Interviewer: How does a nanobody grip a mostly helical surface where greasy side chains lie among charged ones? That is the problem posed by this DUF305 domain-containing protein from Actinoplanes.

The target sequence is: MRRALIWLTASLVFLGGCDSGPAGAGTSAAPASPREGGVSARHGDADTAFVRALIPHHQAGIGLASALAEATPQARTLASAVIATQQDEVVRMSGWLRAWGAGQPPSVNPSAPPSAGPDPVRAFIAHQEQAIKLAQQEQANGTNPEALAFARQIVESRTGQIIELEKISAEQVSPG

The starting nanobody is: EVQLVESGGGLVQAGGSLRLSCVASGIKSPSILIAWYRQPPGNERDWVATILIGLPAAADSVKGRFTVSRDNAKNTLYLQMNSLEPEDTATYYCWDTNRRIWGQGTLVTVSS

A model of the two together, with the target as the first chain:
Amino acid sequence: MRRALIWLTASLVFLGGCDSGPAGAGTSAAPASPREGGVSARHGDADTAFVRALIPHHQAGIGLASALAEATPQARTLASAVIATQQDEVVRMSGWLRAWGAGQPPSVNPSAPPSAGPDPVRAFIAHQEQAIKLAQQEQANGTNPEALAFARQIVESRTGQIIELEKISAEQVSPG
Amino acid sequence: EVQLVESGGGLVQAGGSLRLSCVASGIKSPSILIAWYRQPPGNERDWVATILIGLPAAADSVKGRFTVSRDNAKNTLYLQMNSLEPEDTATYYCWDTNRRIWGQGTLVTVSS
């Protein structure tokens, strides 16, 4: 049995503990602290804002990807991959908010997708461009290493999705 | 009515440079989905380069040699083509994904 009582009494532990020792007590701010819950505890307001914005954006994107798959057979494989990947990413980002003690954003129902309008390809491209903009803001202002790495992944993967859909769209129209 | 007009094509020696322009007219708001394509003689049309929200992207075959840029004030997309090779010989088109239209094309011939 560890009897820390011995040390405490003295009053002594209190002599050392009563003073908020300048550095030792106040500074749990060591950078690159051990990661708990799969994400570093170190984060800033930009990291939290990025994740809170991207979660509902992903959920709406799942709905738009479903509309894309329905309307555009050539994009079905891409759309299916987007749906599966973004579902997993929402779960991961929600976990980051919990680890940071941050609130969850309001949920968006992917089963009631936003209207894609007459051009589901264009609607999806515009949606993914918005994801790139959010990720660029994170790259500029974020400090959390996992969120920064995810922002890089977003920029790279969404760029590839847009180019693929651009090619599909261009193949449907002959030059006059 | 929206139109895309390419210019700047011509005959150039291998190792040379050209700058292509794609002017968009009749557009009230900028399109961010204008891309360059090329069609080599007797071949399919291939994607060359695009610019996405200020992020250029290019096909592997032209990376480091071709640079895409945009002047929004002029509604103009540019393709700077350096270190040209005979394999770059093609008709070059611009494409607007949002409006689903092609330009008329401009011919680039690279002689060896």

Designer: It has to cover the nonpolar patches without burying charges that lack a partner. The structures here are models, so every effect on binding is a prediction rather than a measurement. Numbering is sequential along each chain, with no antibody scheme. Substitutions are always in the nanobody, and residues numbered above 112 belong to the target.

Interviewer: The first mutant is L33I+T50D. What do the original residues touch?

Designer: L33 in CDR1 rests against the target's I125, and T50 in CDR2 against I163. Predicted affinity is far lower, so the starting sequence remains the working design. The mutant has no reliable placement on the target. A carboxylate beside nonpolar I163 may be costly, but I cannot separate the two substitutions.

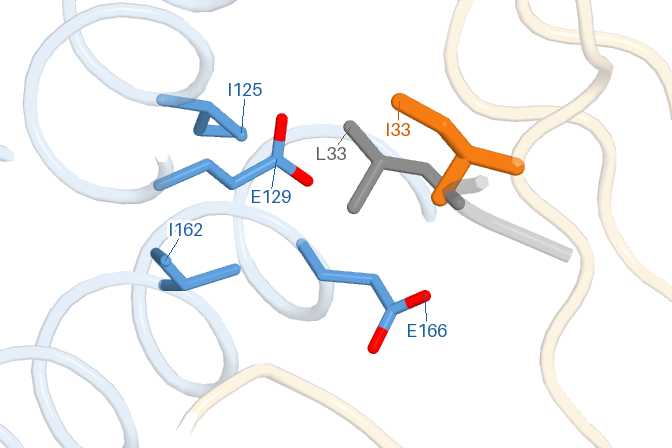
L33I, overlaid on the earlier pose near I125 and E129, with the old side chain gray, the new one orange and target residues blue. Each close-up shows one of several predicted models, with close polar atoms joined by dashes; the discussion ignores those that don't recur across predictions.

Interviewer: What about L33H+N98D?

Designer: Besides the L33 contact with I125, this affects N98 in CDR3, which lies against the target's R122. The pair is predicted to bind better and becomes the working design. H33 keeps I125 and hydrogen-bonds to E129, while D98 forms a salt bridge with R122. Both plausibly help by complementing target charges, although the nanobody's T97 loses its hydrogen bond to E166.

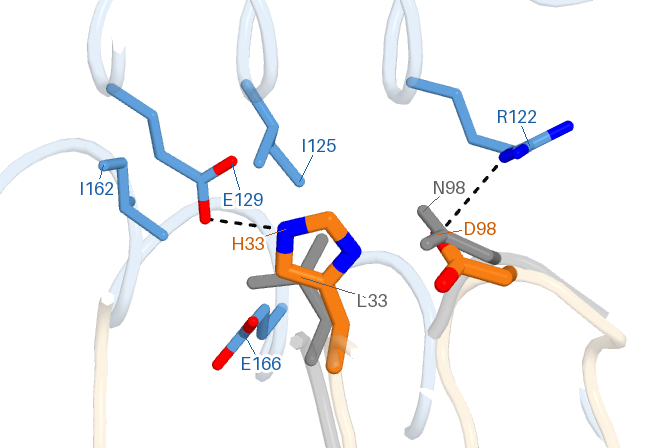
L33H+N98D with target residues R122, I125 and E129.

Interviewer: And K28P+P30L+G54T?

Designer: K28 and P30 in CDR1 and G54 in CDR2 make no lasting target contact. The mutant is expected to reduce affinity sharply and is dropped. T54 only grazes Q136, and T97 loses contact with E166. Moving prolines and removing a glycine may distort the loops, though the contacts cannot establish that.

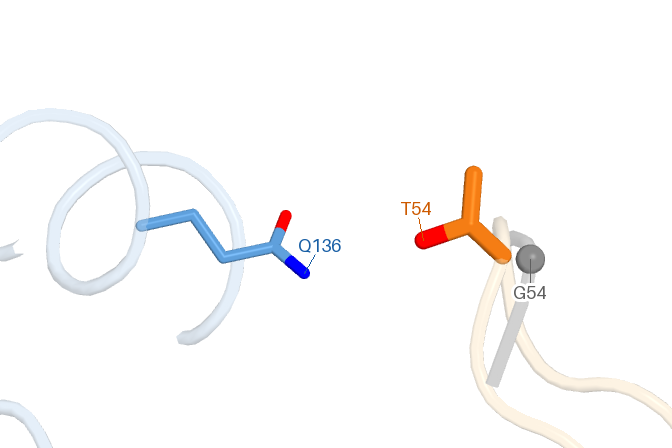
G54T near target Q136, with the old binder overlaid on the new pose.

Interviewer: What does L52V do on its own?

Designer: L52 in CDR2 sits against the target's T159 and I162. Valine is predicted to strengthen binding, so it joins the working design. It keeps those contacts and adds I163. The shorter, branched side chain probably fits this largely nonpolar helix face more snugly.

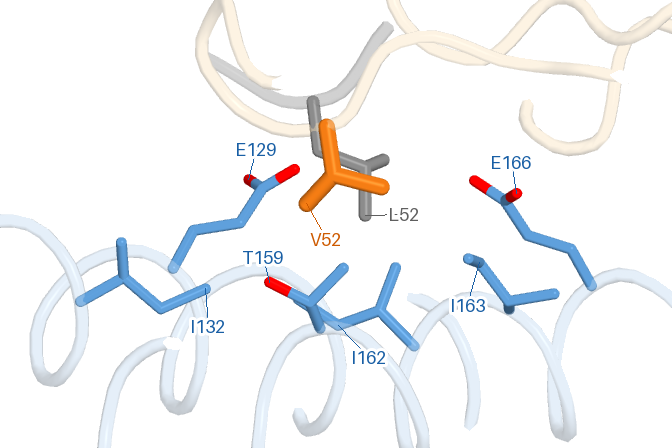
L52V beside target T159, I162 and I163.

Interviewer: Next comes I53V+L55F+R100S.

Designer: In CDR2, I53 leans on E129 and K133, while L55 skims I132, Q136, V155 and T159. R100 in CDR3 hydrogen-bonds to S169 and touches V173. Predicted affinity is essentially unchanged, and the working design stays. V53 adds I132 and F55 settles against Q136, but S100 loses the hydrogen bond and most contact with V173. Gains and losses may cancel.

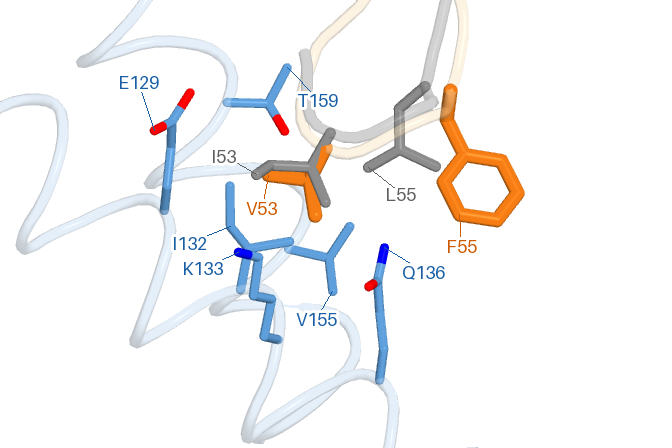
I53V+L55F among target E129, I132, K133 and Q136.

Interviewer: How does T50I+R100F fare?

Designer: It replaces T50, against I163, and R100, against S169 and V173. It is predicted to bind much worse and is set aside. I50 reaches I163 and E166, and T97 regains its hydrogen bond, but F100 keeps only V173. H33 also loses I125, and D98 loses R122. These losses together may outweigh the added nonpolar surface.

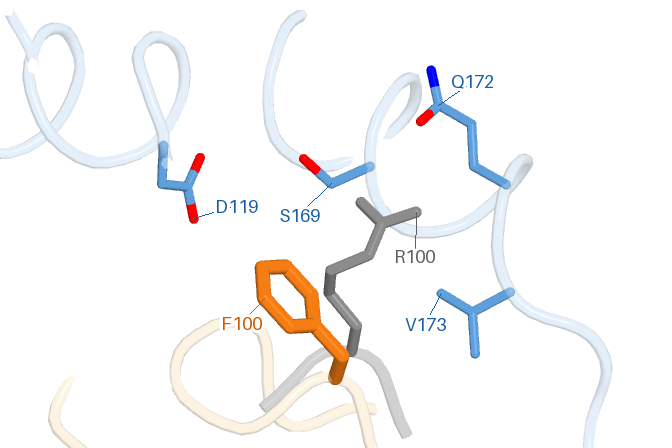
R100F near target S169 and V173.

Interviewer: What happens with I53P+A57K?

Designer: I53 contacts E129 and K133, and A57 in CDR2 just brushes I163. Predicted affinity is lower, so neither is kept. Yet P53 retains those contacts and adds a backbone hydrogen bond to Q136, while K57 forms a salt bridge with E156 and touches T159 and I163. The contacts do not explain the loss, though proline may strain the loop.

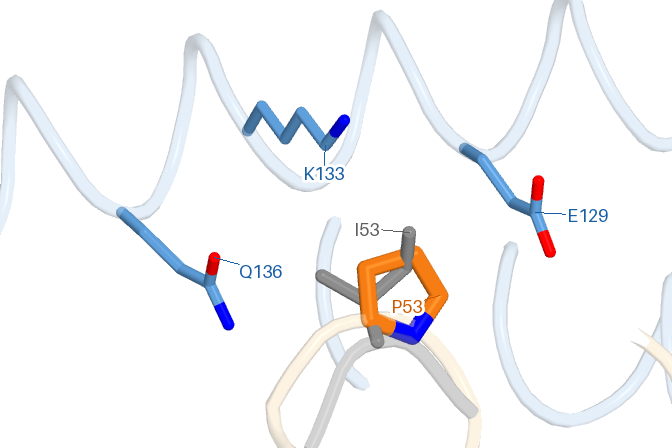
I53P with target E129, K133 and Q136.

Interviewer: And T50M+I53K?

Designer: Here the contacts at stake are T50 with I163, and I53 with E129 and K133. Predicted binding is about level, leaving the working design as it is. M50 spans I163 and E166, and T97 hydrogen-bonds to E166 again. K53 trades K133 for I132 and makes the backbone hydrogen bond to Q136, but forms no salt bridge with E129. These flexible side chains seem to be accommodated without net benefit.

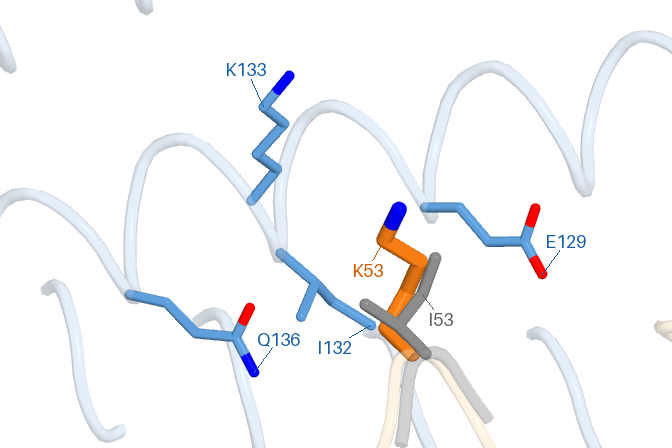
I53K with target E129, I132, K133 and Q136.

Interviewer: Consider V52N+L55W.

Designer: V52 covers T159, I162 and I163, while L55 makes only glancing contacts nearby. This is predicted to weaken binding greatly, and it is discarded. N52 hydrogen-bonds to E166 but abandons that patch, W55 merely grazes T159, and D98 loses R122. The hydrogen bond is probably a poor trade for nonpolar contact, although tryptophan may share the blame.

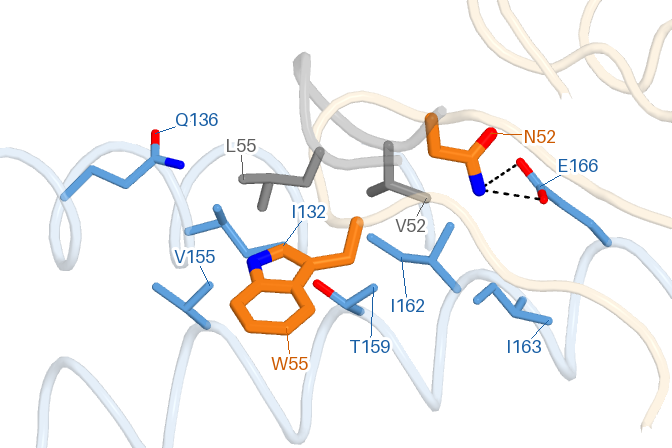
V52N+L55W near target T159, I162, I163 and E166.

Interviewer: What of A57L+R100Y?

Designer: A57 scarcely reaches I163, and R100 engages S169 and V173. Predicted affinity hardly moves, so the pair is not adopted. L57 lies against T159 and I163, while Y100 touches S169 and hydrogen-bonds to D119. However, D98 loses R122, and framework Y37 shifts from A170 to K167. The interface appears rearranged more than improved.

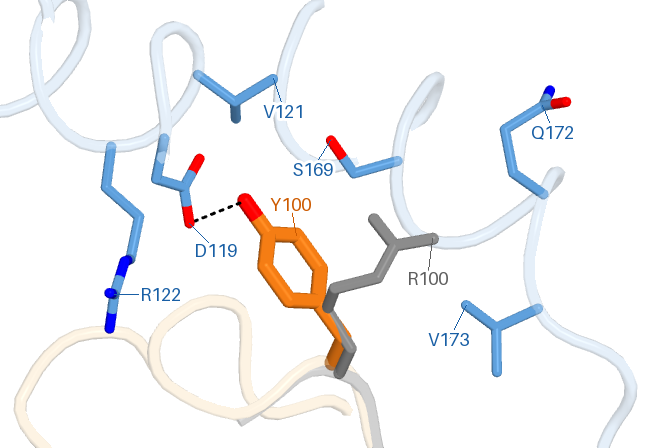
R100Y with target D119, S169 and V173.

Interviewer: Then there is V52A+L55V+T97S.

Designer: V52 holds the patch around I162, L55 sits loosely beside it, and T97 in CDR3 rests on E166. The combination is expected to reduce affinity substantially and goes no further. S97 hydrogen-bonds to E166 and V55 stays peripheral, but A52 has no stable contact. The nanobody's T50 and W95 also lose I163 and S169, respectively. Alanine is likely too small for the patch, though it is not tested alone.

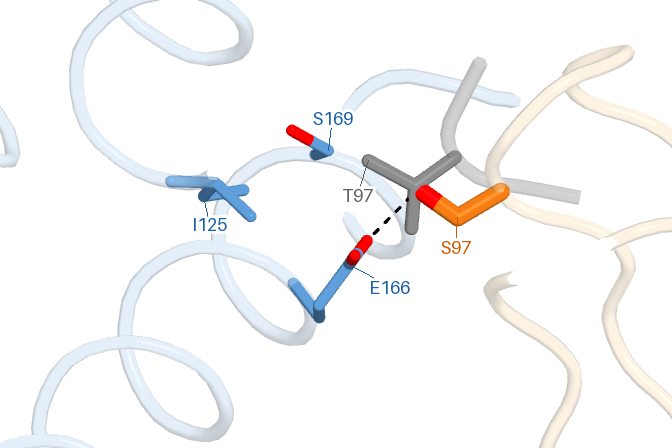
T97S near target E166 and S169.

Interviewer: How about T50S+I53F+L55H?

Designer: T50 meets I163, I53 meets E129 and K133, and L55 lightly touches the area around V155. The mutant is predicted to bind worse, so the working design stands. F53 spreads onto I132 and Q136, and H55 contacts V155, but S50 leaves I163 and only brushes E166. D98 loses R122 as well. The larger rings may shift the nanobody's seating.

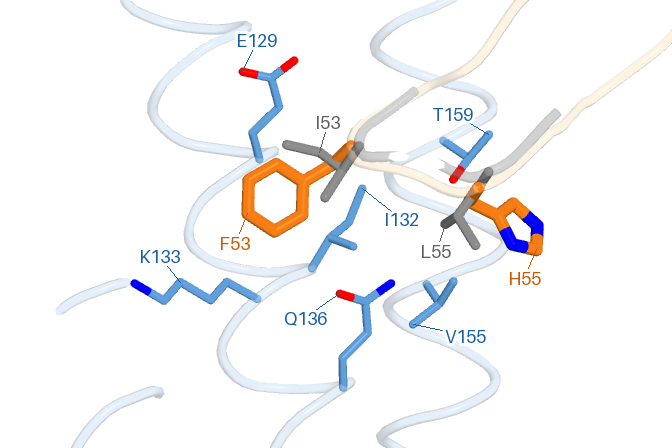
I53F+L55H with target E129, I132, K133, Q136 and V155.

Interviewer: What does I53V+T97S+R100K bring?

Designer: Beforehand, I53 touches E129 and K133, T97 touches E166, and R100 touches S169 and V173. These substitutions are expected to enhance affinity, and all enter the working design. V53 adds I132 and the backbone hydrogen bond to Q136. S97 hydrogen-bonds to R122 and E166, while K100 forms a salt bridge with D119. This polar network plausibly outweighs H33 losing I125, T50 losing I163 and W95 losing S169, but no single substitution can take the credit.

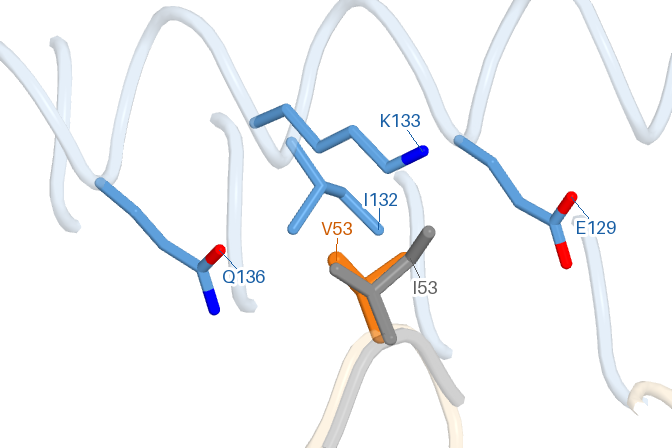
I53V with target E129, I132, K133 and Q136.

Interviewer: And V52L+V53P?

Designer: V52 now touches T159 and I162, while V53 touches E129, I132 and K133 and bonds through its backbone to Q136. Predicted affinity is lower, so both valines stay. L52 keeps the same partners and Y37 gains K167, but P53 retains only E129. That loss probably matters, and leucine was already less favored at 52.

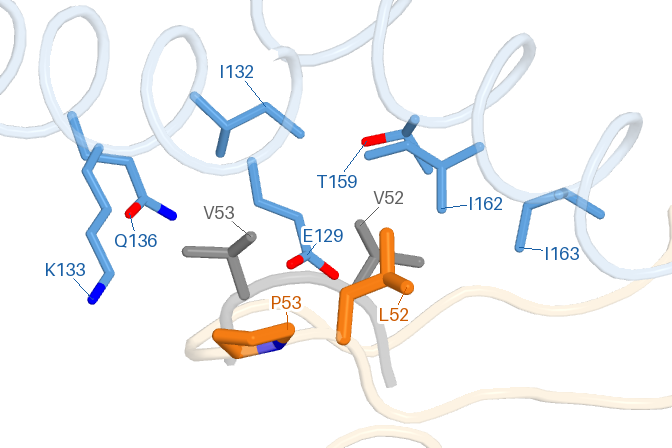
V52L+V53P near target E129, I132, K133, Q136, T159 and I162.

Interviewer: What about L55W alone?

Designer: L55 now just skims Q136 and V155. Tryptophan is predicted to weaken binding and is not kept. It only grazes Q136, so its bulk apparently finds no pocket. It may therefore have contributed to the earlier result for V52N+L55W.

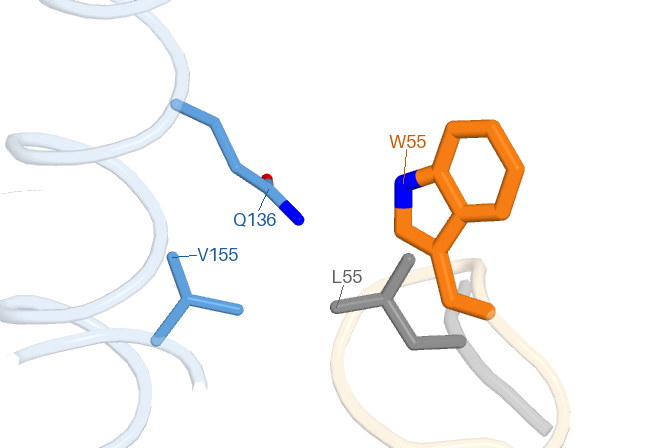
L55W near target Q136 and V155.

Interviewer: Which design comes out best overall?

Designer: The one carrying L33H+L52V+I53V+T97S+N98D+R100K, whose modeled interface is confident and whose predicted affinity is far higher than at the start.

Its sequence is: EVQLVESGGGLVQAGGSLRLSCVASGIKSPSIHIAWYRQPPGNERDWVATIVVGLPAAADSVKGRFTVSRDNAKNTLYLQMNSLEPEDTATYYCWDSDRKIWGQGTLVTVSS

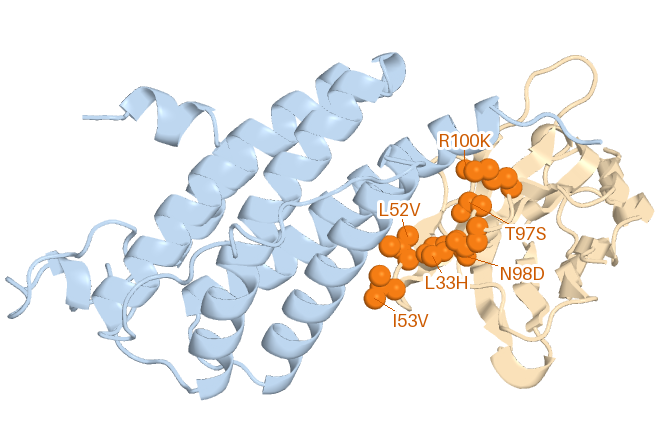
The final complex, with the target pale blue, the binder pale orange and side chains that differ from the start as orange spheres.

Interviewer: So what does this target want from a binder?

Designer: The predictions favor compact nonpolar side chains in CDR2: V52 against the target's T159 and I162, and V53 against E129, I132 and K133. Valine at 52 is the only gain isolated by a single substitution. They also favor polar partners for target charges: H33 for E129, S97 for R122 and E166, and K100 for D119. D98 arrives with a salt bridge to R122, but that contact is absent from the final model, so its role is uncertain.

The unchanged nanobody residues supply a broad, mostly aromatic surface. W47 covers I163 and K167, while Y37, R45, W95 and W102 cover A170, V173 and P175 between them, with W102 also hydrogen-bonding to the V173 backbone.

The predictions argue against tryptophan at 55. With less certainty, since these come in combinations, they disfavor alanine or asparagine at 52, proline at 53, aspartate at 50, and reshuffling loop prolines and glycine. They tend to favor a close fit and matched polar groups over added bulk.